Biochemist: The target is a putative acetyltransferase from Sinomicrobium: MKDTYVVVSAEEEDFDEIVEVWEASVRATHHFLKEEDIGFFRPLIRSTYLKMLDVRVIKGQDDSILAFTGISGSSIEMLFIHPDTRGTGLGKKLLNYAIAEAGAFRVDVNEANFQARGFYEYMGFKVTGRSELDSTGKPYPILHMELNSMKHTYTTHS

The starting design is a 94-residue minibinder: MTIEEIEEYRKEIKKEAEKGNYPKVMEIIKKVLEELEDSDIEDKKYRKKFMRLIPLVLRALMKIGNEEAQEIAEEIMRFLLSKGLLGGFFGLNI

Predicted structure:
Amino acid sequence: MKDTYVVVSAEEEDFDEIVEVWEASVRATHHFLKEEDIGFFRPLIRSTYLKMLDVRVIKGQDDSILAFTGISGSSIEMLFIHPDTRGTGLGKKLLNYAIAEAGAFRVDVNEANFQARGFYEYMGFKVTGRSELDSTGKPYPILHMELNSMKHTYTTHS
Amino acid sequence: MTIEEIEEYRKEIKKEAEKGNYPKVMEIIKKVLEELEDSDIEDKKYRKKFMRLIPLVLRALMKIGNEEAQEIAEEIMRFLLSKGLLGGFFGLNI
Repeated sequence: MKDTYVVVSAEEEDFDEIVEVWEASVRATHHFLKEEDIGFFRPLIRSTYLKMLDVRVIKGQDDSILAFTGISGSSIEMLFIHPDTRGTGLGKKLLNYAIAEAGAFRVDVNEANFQARGFYEYMGFKVTGRSELDSTGKPYPILHMELNSMKHTYTTHS
Repeated sequence: MTIEEIEEYRKEIKKEAEKGNYPKVMEIIKKVLEELEDSDIEDKKYRKKFMRLIPLVLRALMKIGNEEAQEIAEEIMRFLLSKGLLGGFFGLNI
């Protein structure tokens, strides 16, 4: 019944809800971000960033967006799970899609986001570099991670 | 744009933004935009300086908030995406 989550392309009419998923997720997981940071990111994501990405979503039975990813070339630019649906395997499903169908093998995560780092490490990514400042110039280090997939395919466990 | 110009633009934008002189800030940002394609972004030392300037530019554009500022922000973000420099900008995977 609800075990058949499908990854589908986002349409522009989905973008307002996608931004709400992003905001809910970061408020639950990125406690180091200040309100001014969220206020800075939100309009850029809504007006510009999503339009530049290959955006895929998982929708629930009520058509609500439960999770999304945004991909550009080989890079996973965004991957967010609504906090109310965490622990249901949606992140793994989106990541497996990004790897297998879109050929993505790079992701950047905040060093302080231990949950995300652990998730990507569990999925076979490894840290290949570090920047002391985030892309906004603030002292929130970024880990650059790459899938070591020359010998591996994506996994389906969750 | 050179590393020296990056440092000058960063200082000038901070100074004028602190004064609230956003017409001057926009003038400087337009110069940054004109020189964007001449950036030696593949050099690590250059890239580090470049990535300290660009968030200041984007924050200033969002404060200005008019249609012209939005168009410039979009152009800058497209450049950053094309160079793989937006990873981690929205910080924020899972």

Where do they meet?

Structural biologist: The binder's third and fourth helices lie against a largely hydrophobic helical surface that includes target F40, L44, Y49 and M52. Its C-terminal loop reaches the target strands around E77 and D108, and the loop carrying S135. All structures and effects here come from computed models and comparisons of their interfaces, rather than from measurement. Each mutant is judged against the reference, the best design so far.

Biochemist: What does R59Y do?

Structural biologist: Binder R59, in helix 3, rests on target F40, near the like charge of K138. The mutant is inferior by the score and is dropped. It cannot be placed confidently on the target, so no contacts explain the result.

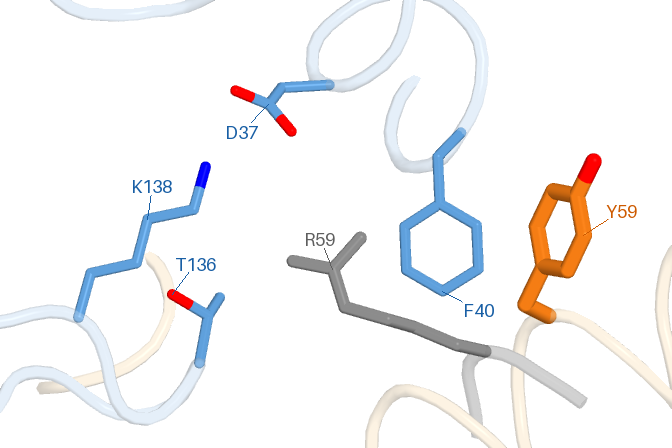
R59Y beside target D37, F40, T136 and K138, with the old side chain gray, the new one orange and target residues blue. Each close-up shows one of several predicted models, with close polar atoms joined by dashes; some don't hold up in repeat predictions, and the text doesn't count them.

Biochemist: And P55F?

Structural biologist: Binder P55, a turn earlier, touches target T136. The mutation is predicted to strengthen binding and enters the reference. F55 reaches target F40 as well as T136, although binder N93 loses a hydrogen bond to the target D108 backbone. Covering more of the aromatic F40 probably helps, as may removing proline from a helix.

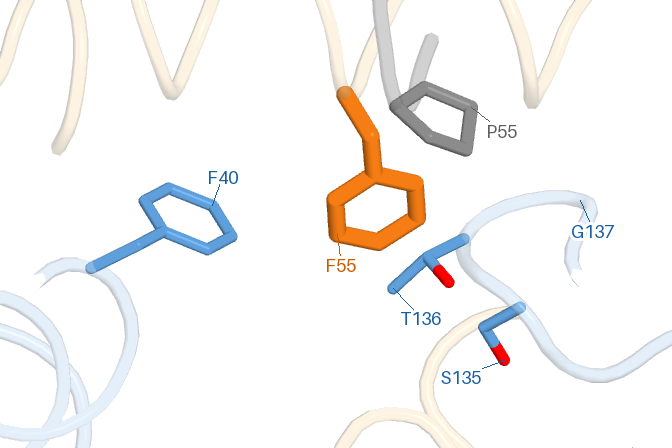
P55F with target F40, S135 and T136.

Biochemist: What about reversing a charge with R59E?

Structural biologist: In this reference, binder R59 forms a salt bridge with target D37 while still lying on F40. Glutamate is predicted to weaken binding, so arginine stays. E59 only grazes F40 and cannot pair with the acidic D37, which likely outweighs any relief from repulsion by K138.

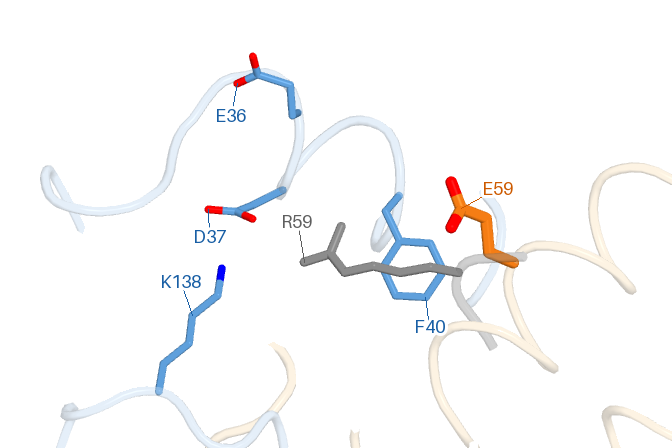
R59E with target E36, D37, F40 and K138.

Biochemist: How do R59P and G91Q fare together?

Structural biologist: Binder R59 has those same partners, and G91, in the loop, brushes target H30 and N110. The pair is inferior by the score. P59 keeps F40 but forfeits the salt bridge, and binder F89 leaves target L44. Q91 gains hydrogen bonds to the backbone of target I76 and E77. I suspect the lost charge and the proline within a helix, though the effects are not separated.

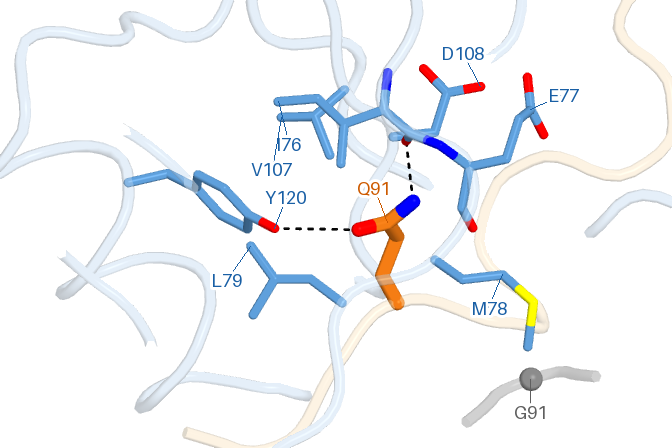
G91Q near target I76, E77, V107 and D108, with the old binder laid onto the new pose.

Biochemist: What happens with F55L and G88R?

Structural biologist: Binder F55 covers target F40 and T136, while loop residue G88 skims D108, D134, S135 and I142. This combination is predicted to weaken binding. L55 meets target S135 instead, and R88 reaches H144, while binder M51, L85 and F89 lose contacts with target S135 or T136. A bulky residue at 88 may displace the binder loop, but losing F40 could also matter.

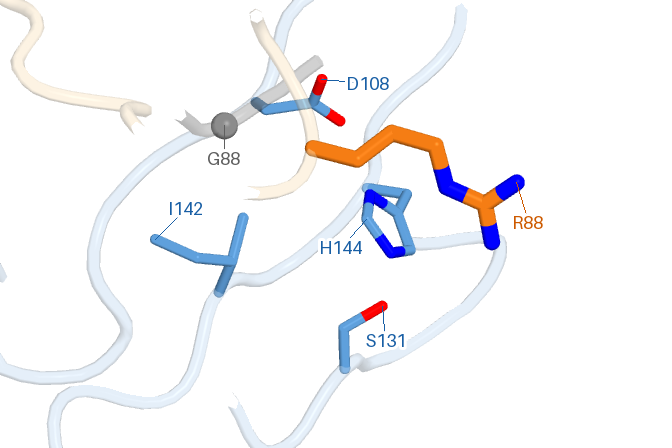
G88R near target D108, I142 and H144, with the old binder laid onto the new pose.

Biochemist: And G88I with L92I?

Structural biologist: Binder G88 has only those light contacts; L92, further along the loop, touches target L33 and hydrogen-bonds through its backbone to N110. By the score, the mutant is inferior. I88 meets target S131 and L133, and I92 sits among H30, L33, F41 and F80. Yet binder L85 and F89 again lose their holds on target S135 and T136, suggesting that glycine suits the loop's shape at 88.

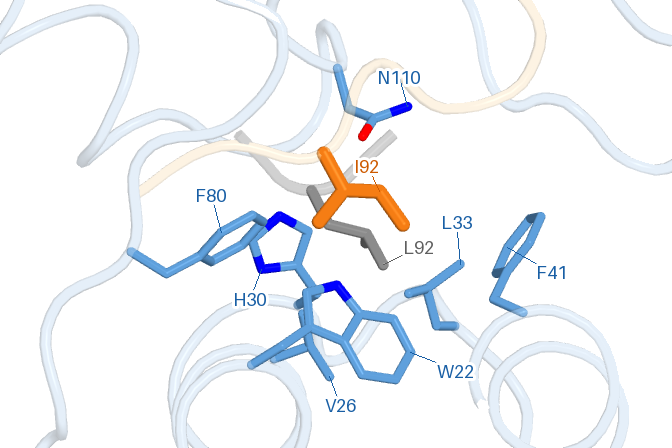
L92I with target H30, L33, F41 and F80.

Biochemist: What about L92F alone?

Structural biologist: It replaces the same leucine, next to target L33 and N110, and predicted binding is essentially unchanged, so the reference stands. F92 contacts target H30, F32, L33 and F80, and binder N93 gains target Y120. The bond to N110 disappears, perhaps cancelling the extra packing.

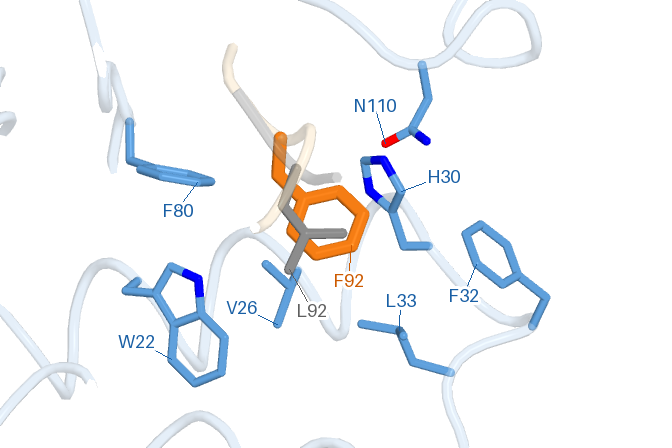
L92F with target H30, F32, L33 and F80.

Biochemist: Suppose M51L, E74N, L92Y and I94L come together.

Structural biologist: Binder M51 in helix 3 touches target S135, and E74 in helix 4 touches T48. L92 is as before, and the terminal I94 lies against target L79, bonded backbone to backbone. The mutant is about level by the score and is not kept. L51 retains S135, and N74 adds a hydrogen bond to T48. Y92 bonds to the target E77 backbone, while L94 reaches I81 and F119 but loses the L79 bond. These gains and losses may balance.

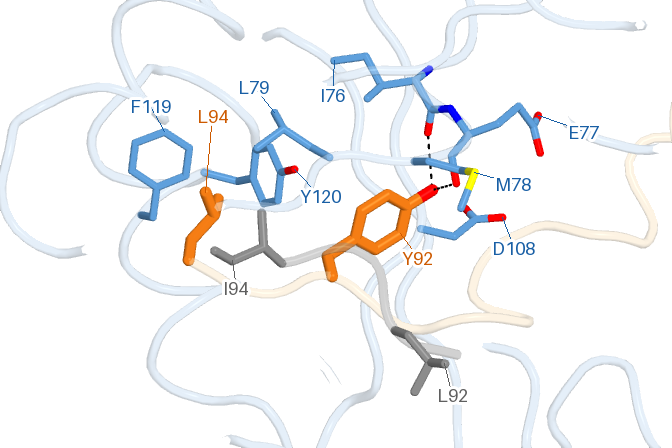
L92Y and I94L with target E77, M78, L79, D108 and F119.

Biochemist: And L58M, E74H, G91S and N93Y?

Structural biologist: Binder L58 in helix 3 leans on target F40, E74 on T48, and G91 lightly on H30 and N110. The backbone of N93 bonds to target N113. This set is predicted to weaken binding greatly. No reliable placement emerges, so the cause cannot be traced to any one mutation.

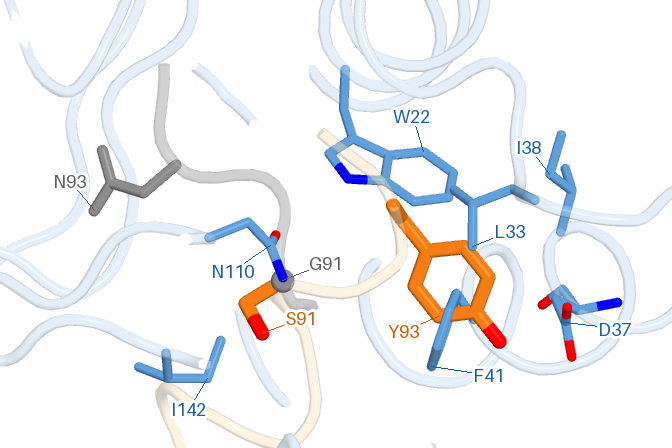
N93Y and G91S near target W22, L33, F41 and N110, with the mutant laid onto the earlier design's pose.

Biochemist: What comes of F89S with G91N?

Structural biologist: Binder loop residue F89 spans target F40, F41, L44, S135 and T136, whereas G91 hardly engages H30 and N110. The score shows no real difference, and the reference stays. S89 hydrogen-bonds to target S135, and N91 to the D108 backbone. These polar contacts may compensate for the missing ring.

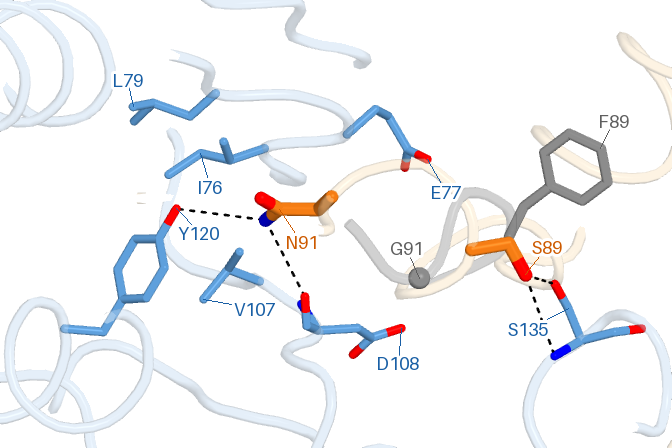
F89S and G91N with target E77, D108 and S135.

Biochemist: How about L92G and I94A?

Structural biologist: The side chains of binder L92 and I94 touch target L33 and L79, and their backbones bond to N110 and L79. The mutant is superior by the score and becomes the reference. Both backbone bonds survive without the side-chain packing. Binder F90 gains target L44, and binder N93 gains V107 and a bond to the D108 backbone. Smaller residues may let their neighbours settle closer.

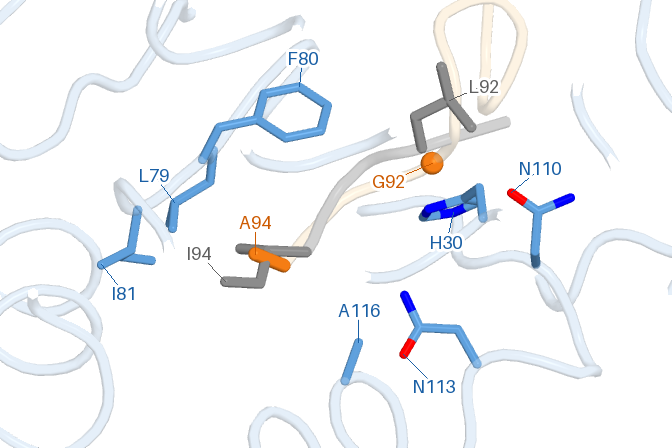
I94A and L92G with target H30, L79, F80 and N110.

Biochemist: What do A73I, G87S, F89M and A94N do?

Structural biologist: Binder A73 in helix 4 just reaches target T48, and F89 has its broad contact around F40 and F41. The backbones of G87 and A94 bond to target S135 and L79. Together the mutations are predicted to strengthen binding, and all are carried forward. S87 hydrogen-bonds to target D108 and, through its backbone, to E77. N94 keeps the L79 bond and adds F80, M89 retains F41, S135 and T136, and I73 remains peripheral. Binder N93 loses its bond to target N113. Better anchoring on the strands is plausible, but no single mutation can take the credit.

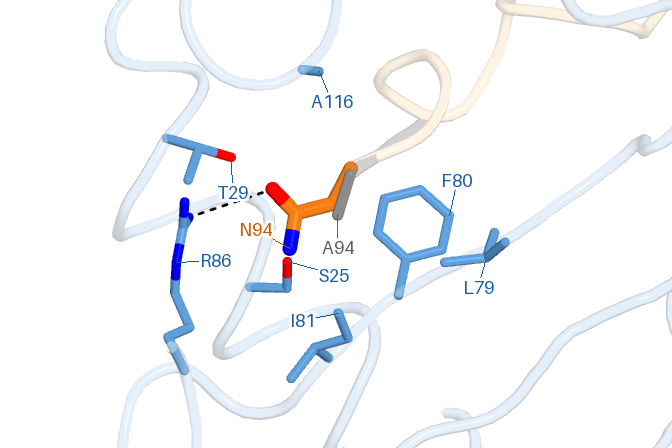
A94N with target S25, T29, L79 and F80.

Biochemist: And F55I with M62L?

Structural biologist: Both lie in helix 3, binder F55 against target F40, S135 and T136, and M62 against F40, P43 and L44. By the score this pair is superior, giving a new reference. I55 keeps F40 and T136, and L62 keeps the methionine's partners. These aliphatic side chains may fit around F40 more neatly, though the contacts alone do not explain the gain.

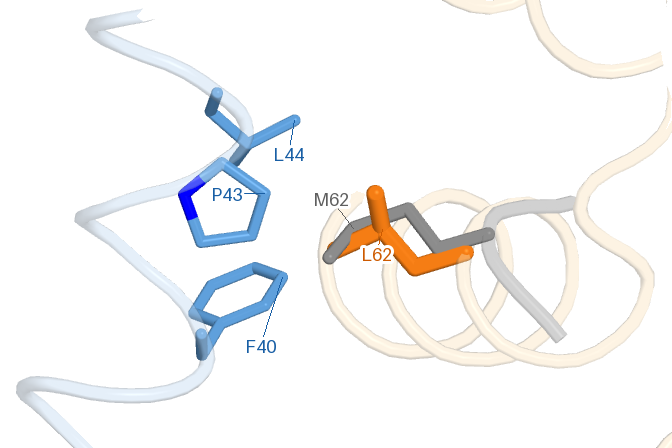
M62L with target F40, P43 and L44.

Biochemist: What about L62I and L81V?

Structural biologist: Binder L62 covers that patch, and L81 in helix 4 nestles among target M52, L53, S72 and E77. The mutant is far inferior by the score. I62 keeps the same partners, but V81 touches only target Y49, and binder S87 loses its bond to E77. Valine seems too short for this site, although both new residues are also beta-branched, which helices tend to disfavor.

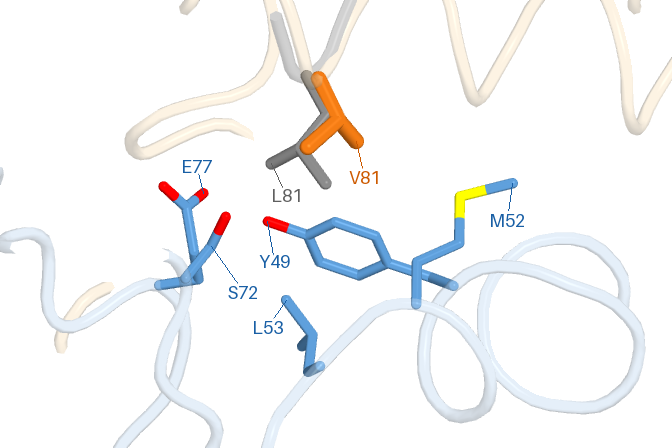
L81V with target Y49, M52, L53, S72 and E77.

Biochemist: What is the effect of Q70M?

Structural biologist: Binder Q70 in helix 4 hydrogen-bonds to target S47 and T48. Predicted binding stays about the same, and glutamine is retained. M70 merely brushes S47, so those bonds probably contribute little, perhaps because water can replace them.

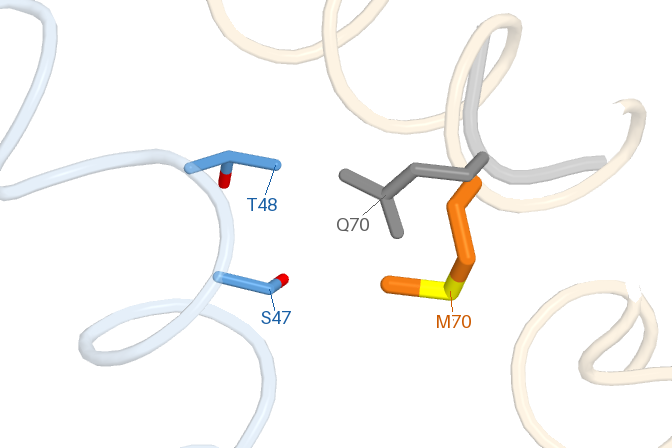
Q70M with target S47 and T48.

Biochemist: And L81P?

Structural biologist: Binder L81 again starts among target M52, L53, S72 and E77. Proline is predicted to weaken binding sharply. P81 makes no lasting contact, and binder R59, R78 and S87 lose their links to target E36, M52 and E77, respectively, though S87 gains a backbone bond to S135. Proline likely both vacates the leucine's site and distorts the helix.

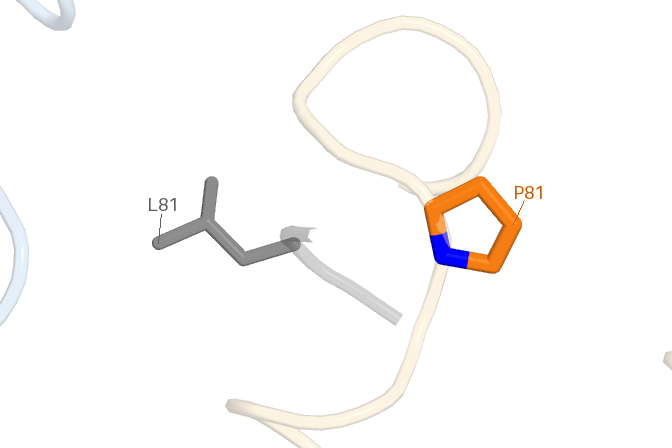
L81P, with the old binder laid onto the new pose.

Biochemist: How does G91V fare?

Structural biologist: The backbone of binder G91 now bonds to target H30. The mutant is comparable by the score and is not adopted. V91 keeps that bond and nestles against target V26, H30, L33 and F41, while binder G92 bonds to N110. Why these additions bring no benefit is unclear from the contacts.

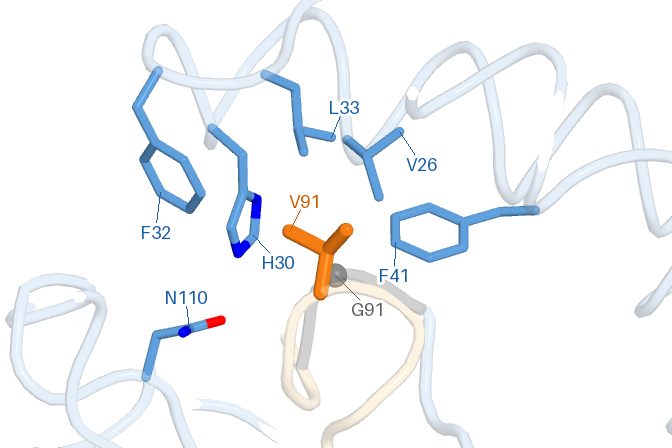
G91V with target V26, H30, L33 and F41.

Biochemist: What about Q70H with M89S?

Structural biologist: Binder Q70 bonds to target S47 and T48, and M89 rests on S135 and T136. By the score, this mutant is far inferior. H70 has no stable partner, and S89 trades the packing for a hydrogen bond to S135. Serine at 89 is tolerated alongside G91N in an earlier reference, as is the loss of bonds in Q70M, so the cost may reflect the altered loop, the histidine or the combination.

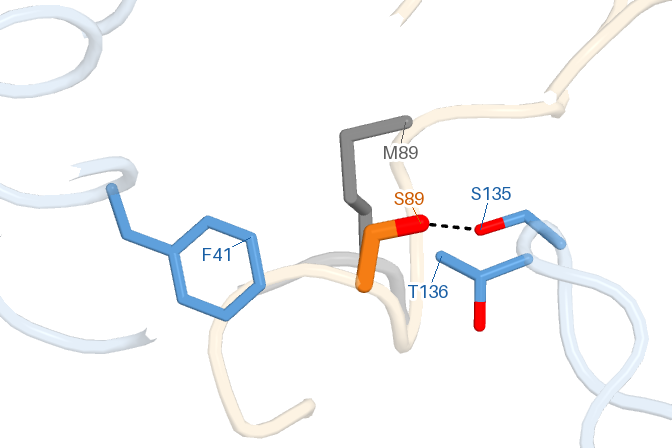
M89S with target F41, S135 and T136.

Biochemist: Which design is best overall?

Structural biologist: The one carrying P55I, M62L, A73I, G87S, F89M, L92G and I94N relative to the start. It is far superior to the start by the score, and its interface is confidently predicted: MTIEEIEEYRKEIKKEAEKGNYPKVMEIIKKVLEELEDSDIEDKKYRKKFMRLIILVLRALLKIGNEEAQEIIEEIMRFLLSKGLLSGMFGGNN

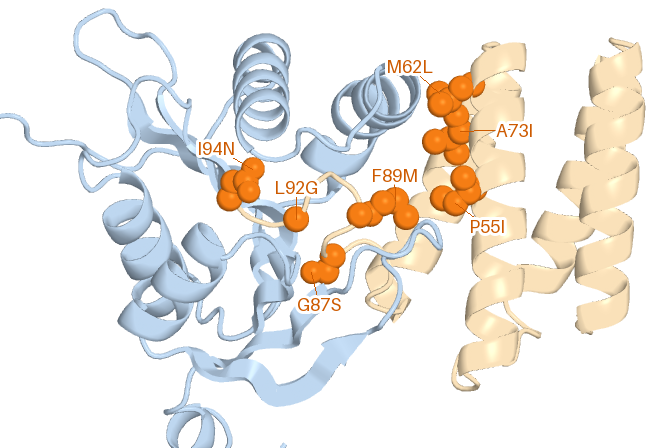
The whole final complex, with the target pale blue, the binder pale orange and side chains that differ from the start as orange spheres.

Biochemist: So what does this target want from a binder?

Structural biologist: The predictions favor hydrophobic side chains at binder 55, 58 and 62 around target F40, and arginine at 59 facing target E36 and D37. In helix 4, they favor leucine at 81 beside target M52 and L53, with binder M77 packed nearby.

In the loop, the favored design sets binder M89 on target S135 and T136, and the F90 ring among target F41, L44, I45 and Y49. Polar binder residues S87, N93 and N94 hydrogen-bond to the target strands, with glycines at 88 and 92, though these preferences rest on combined mutations.

The predictions argue against replacing binder R59, shortening L81 or putting proline into these helices, and probably against bulk at 88. Larger hydrophobic residues at 91 or 92 add contacts without improving predicted binding.